# Nanobody mutations at the surface of a YceI-like protein

The target was a lipid/polyisoprenoid-binding YceI-like domain-containing protein from Bacteroidota: MKKLTLLLIISLTFFQYGNAQRYLTKNGQISFFSDGPLEKIEAQNNQVNSVLDVKSGDFVYKVLMKSFLFEKALMQEHFNENYVESDQFPNATFVGKITNPEAIDFTKPGTYDAIVEGKLTIHGVTKPVKEQGTFQVSTEAIVGKSVFKIKLADYHISIPGAVTGKIAEEIEIRVDVRLDPLKF

The starting binder was a 125-residue nanobody, numbered here sequentially and not by an antibody scheme: QVQLQESGGGLVQAGGSLRLSCTTSGFTSDDTVDSWFRQAPGEEREFVGAIFNIISSPDYADSVEGRFTISRDNAKNTFYLQMNSLKTEDTAVYYCARVQDEFLADFFHLVPDVWGQGTQVTVSS

Structure prediction before any mutation:
Amino acid sequence: MKKLTLLLIISLTFFQYGNAQRYLTKNGQISFFSDGPLEKIEAQNNQVNSVLDVKSGDFVYKVLMKSFLFEKALMQEHFNENYVESDQFPNATFVGKITNPEAIDFTKPGTYDAIVEGKLTIHGVTKPVKEQGTFQVSTEAIVGKSVFKIKLADYHISIPGAVTGKIAEEIEIRVDVRLDPLKF
Amino acid sequence: QVQLQESGGGLVQAGGSLRLSCTTSGFTSDDTVDSWFRQAPGEEREFVGAIFNIISSPDYADSVEGRFTISRDNAKNTFYLQMNSLKTEDTAVYYCARVQDEFLADFFHLVPDVWGQGTQVTVSS
């Protein structure tokens, strides 16, 4: 009797992980880099919220701008106060969908190329985007990764170093999120 | 401060349909999750379904999926529960509820900030 009960619990647990509809994190990683000829600027955020719905293909990010950490405290202050104006615009958001869902089997472990389309809001400015990345599916989690670039001017962000050529006008963004199944 | 008020409950025969409404006193935001719960006599309150602003698909409990549909009309500050193919086990007090305070993809760890007062749904055989 006890051995049979244990087998049922293990079977139900394994089945639940294989059939989760939503995967999430509150500690996803996003970093950005200025790939400028004279000066490199980088920051990292390890408190990124993200949700993936594998049935609908919905994919959402919410990023608290004040959670970006810089090596230099003065640069972090300028980022928040002068460039992205974090008090007025505390979050960047992405709201979109996987647009190649037939190429991805979230029930089968493997690495899949993904195309995600949606709206990216930074500094209160919303733009349509289409970006590529990967989902690494395992029995326990889904890891999403992407590298893409944005133009500062598209989001009405003006930085003196970008005007003088010290900092690139485009910023490279790296996304690395481990999404765990939403449990009841 | 935000208030929720259910309406549309009543008595209905098995196999029938009923539409519940929840009128809210406040607007929604990107972080707003609106939901329906129910409580049968002698049972714990159980999740029925939820609707989000930033995710296109509502979520439903397994026991009601395919039979119940949640929708929202932001112009009327109202969200709905359309209940079709009702069964006697759907008999319960139905509550609407809201969480407003942060981006929460983990709606099963949510404790709703605000509850309605409940409306009785009775399904007769």

The site combined a patch of target strands, bearing the hydrophobic L24, V51 and V60 and the charged R22 and K62, with the C-terminal tail. Binder I54 and I55 in CDR2 and F103 in CDR3 lay on the strands, while binder F108 rested against tail residues L182 and F184. In CDR1, D31 formed a salt bridge with target K62.

All structures and binding effects here were computed, not measured, and may be mistaken.

## F107E

Against the target, the F107E variant was predicted to perform better than the starting design. In CDR3, F107 had only grazed target L182, and the glutamate found no lasting partner. The binder shifted, however, bringing its F37 and A50 onto target F184 while its S56 lost hydrogen bonds to target D58 and K97. The benefit probably came from this reseating, and the mutation was kept.

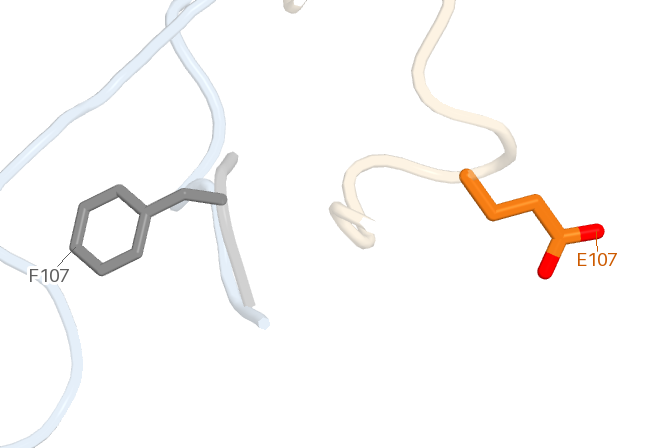
F107E, with the old binder laid onto the new pose, the old side chain gray and the new orange; target residues, blue in close-ups, are too distant to appear. Only one of the repeated predictions is pictured each time, with dashes for its possible hydrogen bonds; some don't hold up in repeat predictions, and the text doesn't count them.

## P58N/L110I

With the best design so far as the baseline, P58N/L110I lowered predicted affinity and was dropped. The backbone of P58 in CDR2 had hydrogen-bonded to target Q21, and L110 in CDR3 had lain against target L182 and F184, pairing backbones with K183. The candidate could not be placed reliably, so I could not tell which mutation was responsible.

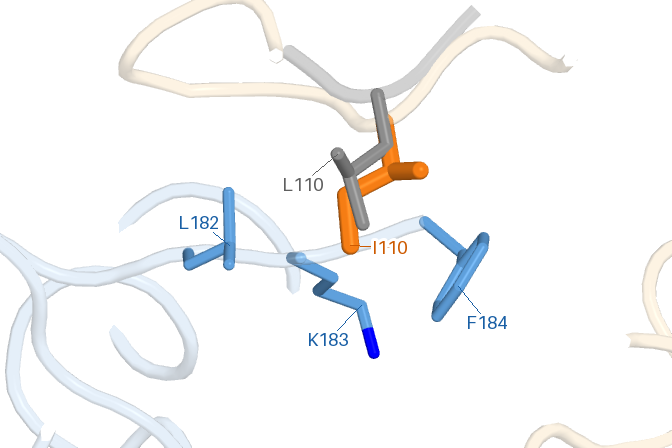
L110I beside target L182, K183 and F184.

## F52Q/S57H/P58W

If I had to sum up the prediction for F52Q/S57H/P58W, it'd be far worse. These CDR2 positions had contacted target R22, D53 and Q21, respectively. Losing an aromatic ring while enlarging two nearby residues may have spoiled the loop's fit, but no dependable pose emerged to show it. None was retained.

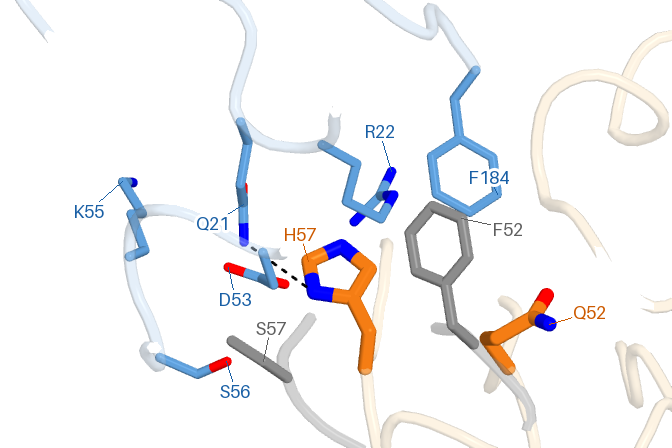
S57H and F52Q near target Q21, R22, D53 and F184.

## S57D

The binder was changed by S57D, and what followed for modelled binding was impairment. The serine had hydrogen-bonded to target D53. Aspartate instead touched target S56 and bonded to target R22 through its backbone, but its charge sat close to target D58. Repulsion was a plausible cause, along with the lost bond between binder P58 and target Q21. Serine stayed.

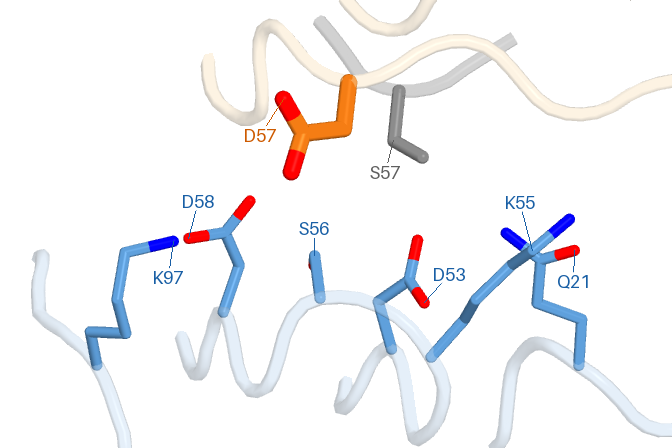
S57D among target Q21, D53, S56 and D58.

## F108Y

The F108Y variant outperformed the best design so far in the prediction and was carried forward. This CDR3 residue still packed against target L24 and D180 and paired backbones with K183, but now also hydrogen-bonded to D180. The added hydroxyl seemed well suited to a spot where hydrophobic surface met a carboxylate. Binder I55 also gained contact with target V51, and binder S56 regained a bond to target D58.

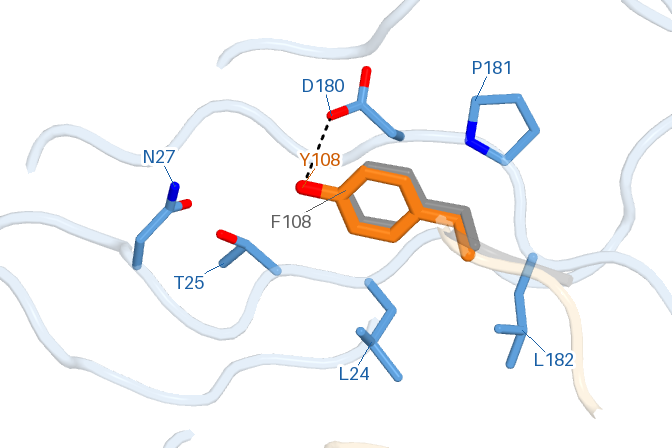
F108Y with target L24, T25, D180 and L182.

## I55W/F103Y

Relative to the best design so far, I55W/F103Y sharply lowered computed affinity and was discarded. Binder I55 had nestled against target R22, V51, D53 and D58, and binder F103 against target L24 and N49 through V51. Both replacements added bulk, so crowding was conceivable, but the pose was too uncertain to confirm it and neither was tested alone.

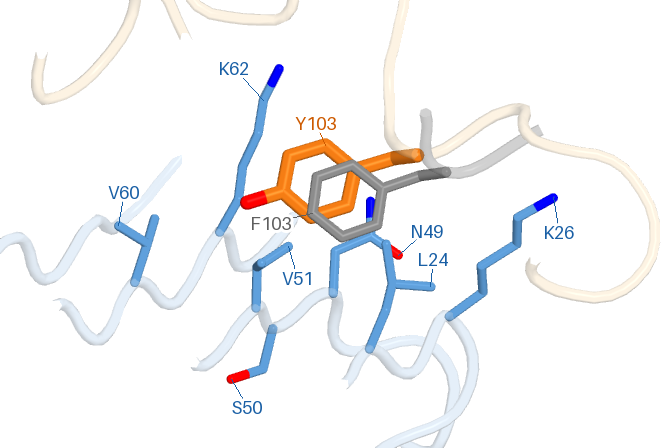
F103Y with target L24, N49, S50, V51 and K62.

## D31L

In brief, the predicted verdict on D31L was far worse. Leucine removed the CDR1 charge that had paired with target K62, and no trustworthy pose resulted. A bulky hydrophobic group may have been poorly accommodated beside the lysine, though the contacts could not settle the cause. The mutation was not kept.

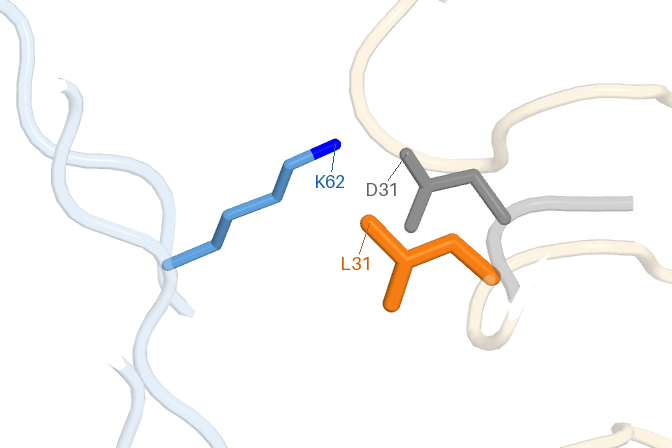
D31L near target K62.

## I54V/Y108G

Changing the binder by I54V/Y108G had essentially no net effect on predicted binding. Valine preserved the contact with target V60. Glycine gave up the ring's contacts with target L24 and D180 but held the backbone bond to K183. That suggested the ring was dispensable here, unless valine compensated for its loss. The design kept I54 and Y108.

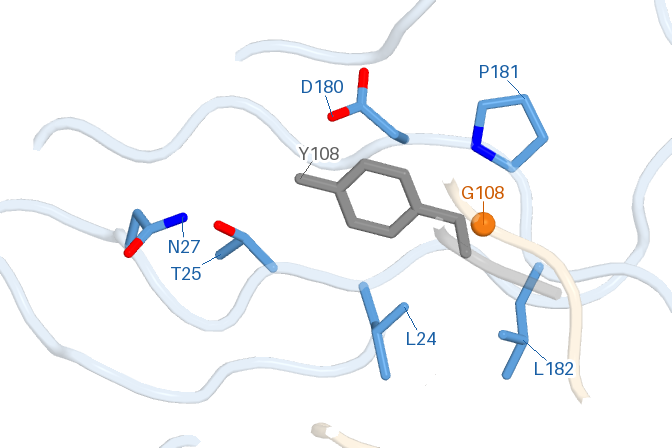
Y108G with target L24, T25, D180 and L182.

## D31S/S35R/F103Y

The D31S/S35R/F103Y candidate was predicted to perform far worse than the best design so far and was set aside. It removed the charge facing target K62, put a long cation where S35 in CDR1 had just brushed target F184, and added a hydroxyl to binder F103. No reliable pose was found. Both candidates containing F103Y had fared badly, which cast suspicion on it without isolating it.

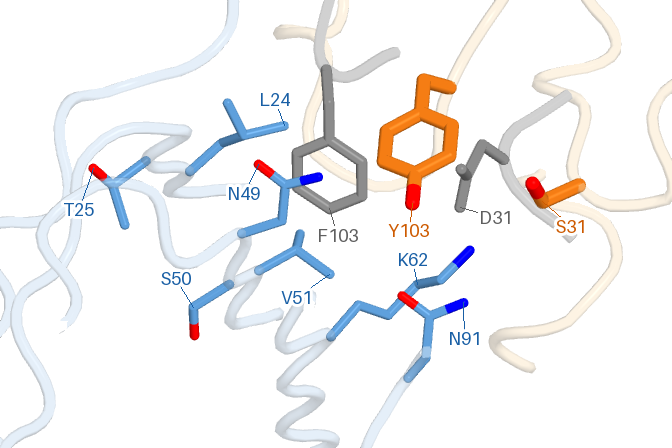
F103Y and D31S, laid onto the earlier design's pose, with target L24, N49, V51 and K62.

## D31A

Taking the best design so far as the baseline, D31A greatly raised predicted affinity and was adopted. Alanine made no persistent contact, but the neighbouring D30 took over the salt bridge to target K62. Binder I54 also gained packing on target V51 and a backbone bond to R22. The charge at position 31 was thus dispensable, and perhaps alanine allowed a rearrangement that the larger leucine did not.

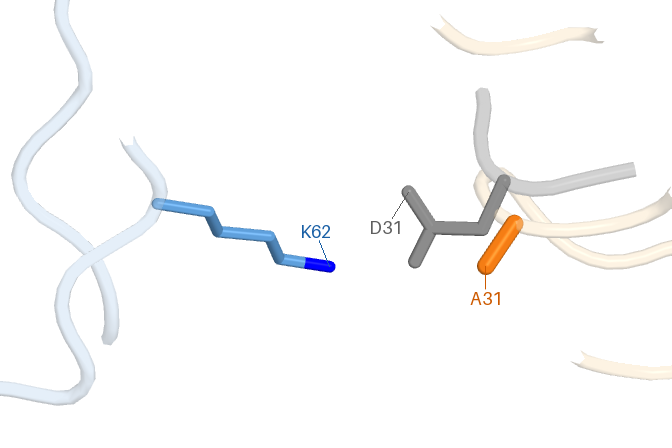
D31A near target K62.

## P58S

If I had to put the prediction for P58S in a word, it'd be worse. Serine only skimmed target Q21, without proline's backbone bond. Binder S57 gained a bond to target R22, but binder I54 lost its own, and binder F103 lost contact with target K26. Those losses may have outweighed the gain, and the mutation was dropped.

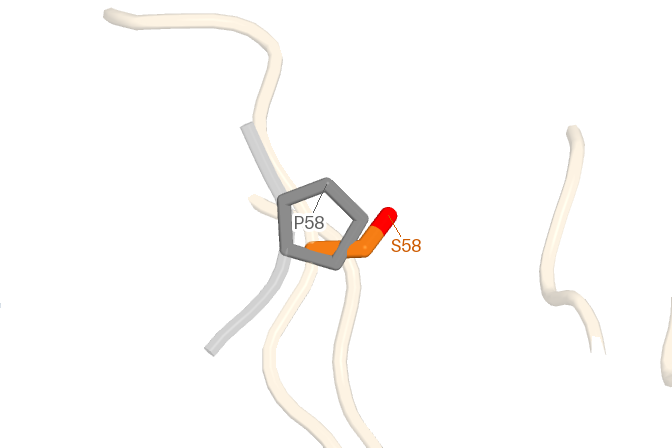
P58S, with no target residue near enough to be drawn.

## F52L/P58T/E102I

The binder received F52L/P58T/E102I, and the computed result was enhanced binding. In CDR3, E102I traded a salt bridge with target R22 for packing on V51, while still touching L24. Binder L52 kept target F184 but let go of R22 and L182, and binder T58 lacked the bond to target Q21. Meanwhile, binder S57 gained hydrogen bonds to target R22 and D53. Fuller coverage of the hydrophobic patch may have helped, but the mutations' effects could not be separated. All three were carried forward.

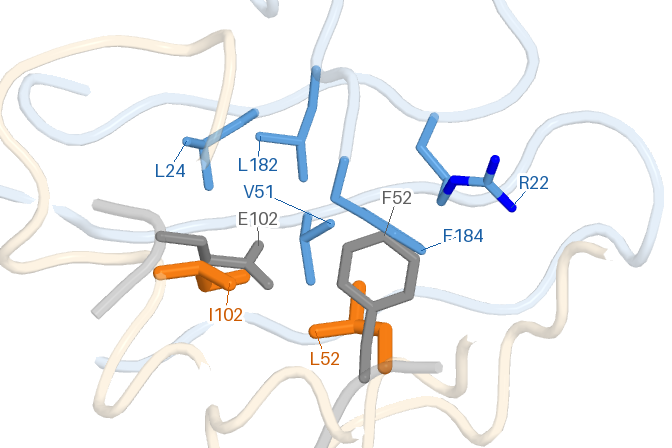
E102I and F52L with target R22, L24, V51, L182 and F184.

## I55L/E107G

Against the target, I55L/E107G was predicted to do better than the best design so far, and both mutations were kept. Leucine retained isoleucine's partners on the strands and added target L52. Glycine made a backbone bond to target K26, where glutamate had made no stable contact. Binder F103 also reached target K62, although binder D59 lost its salt bridge to target R22. Leucine's shape, glycine's backbone freedom or both could have accounted for the gain.

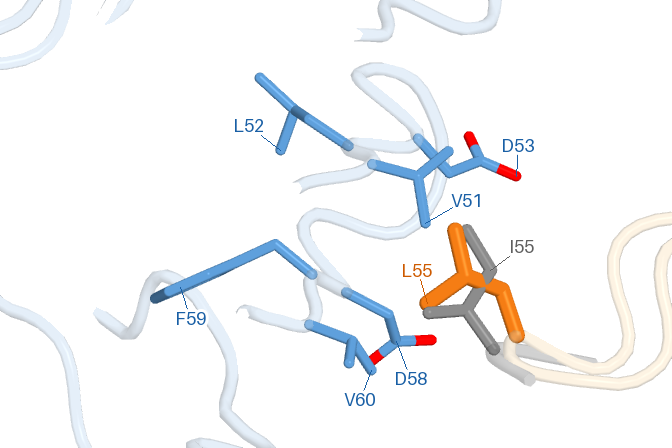
I55L against target V51, L52, D53, D58, F59 and V60.

## D30N

Compared with the best design so far, D30N left predicted affinity near baseline. The neutral amide made only glancing contact with target K62, and binder F103 lost that lysine too. The salt bridge apparently contributed little overall, as often happens when water competes for charged groups. D30 stayed.

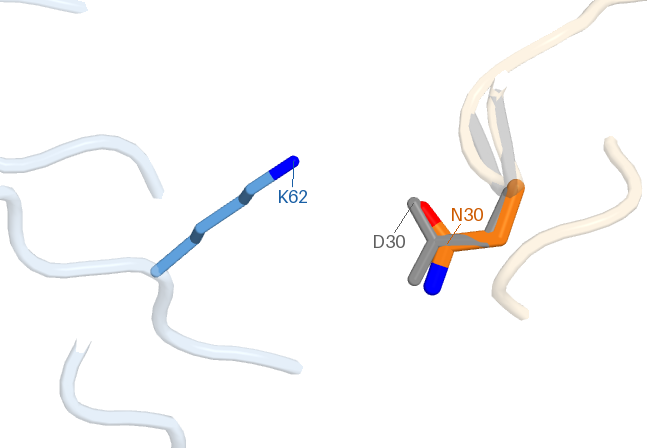
D30N near target K62.

## A105W/Y108K

My summary of the prediction for A105W/Y108K would be far worse. In CDR3, tryptophan kept the backbone bond to target K26 and added packing on L182. Lysine, however, lost all of tyrosine's contacts, including the backbone bond to target K183 that even glycine had preserved. Binder G107 also lost its bond to target K26. I suspected that CDR3 had been dislodged, though either mutation could have caused that. Neither was kept.

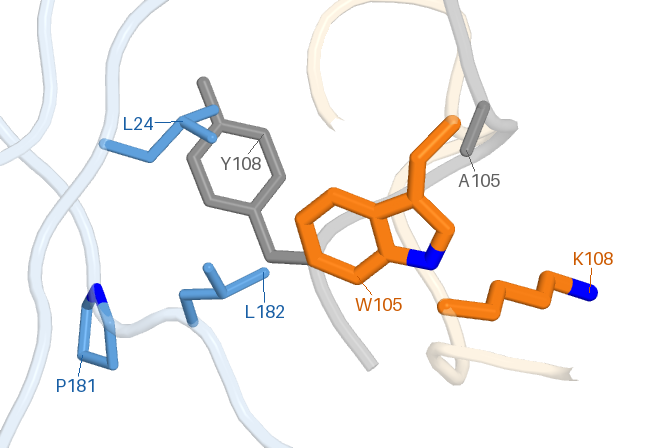
Y108K and A105W, with the old binder laid onto the new pose, near target L24, P181 and L182.

## The design with D31A/F52L/I55L/P58T/E102I/F107G/F108Y

The best design overall had a confidently modelled interface and was predicted to bind far better than the start: QVQLQESGGGLVQAGGSLRLSCTTSGFTSDATVDSWFRQAPGEEREFVGAILNILSSTDYADSVEGRFTISRDNAKNTFYLQMNSLKTEDTAVYYCARVQDIFLADGYHLVPDVWGQGTQVTVSS

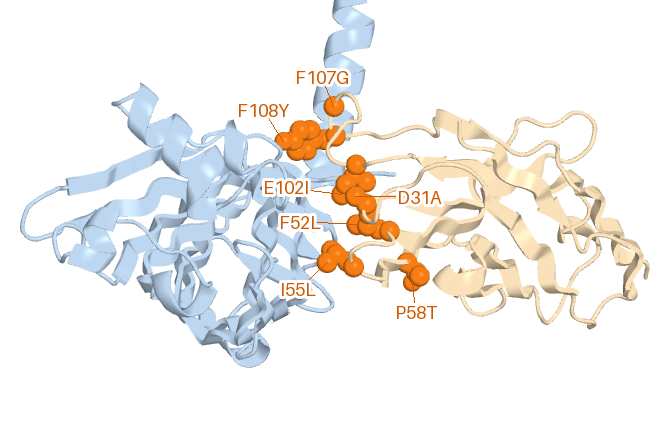
The whole final complex, with the target pale blue, the binder pale orange and side chains that differ from the start as orange spheres.

## What this target wants from a binder

The predictions favored hydrophobic coverage of target L24, V51 and V60, with aliphatic side chains at binder positions 54, 55 and 102 and phenylalanine at 103. At the target's tail, F184 was met by binder V33, A50 and L52, while K183 paired backbones with binder Y108 and L110. Tyrosine was preferred to phenylalanine at 108, although the backbone pairing may have mattered more than the ring.

Around this core, the predictions favored small binder residues: alanine at 31, serine at 57 to bond with target R22 and D53, and alanine and glycine at 105 and 107, whose backbones met target K26. A charge at binder position 30 appeared optional. The clearest things to avoid were leucine at 31, aspartate at 57 near target D58, and serine at 58. I55W, F103Y, A105W and Y108K also warranted caution, though they were seen only alongside other mutations.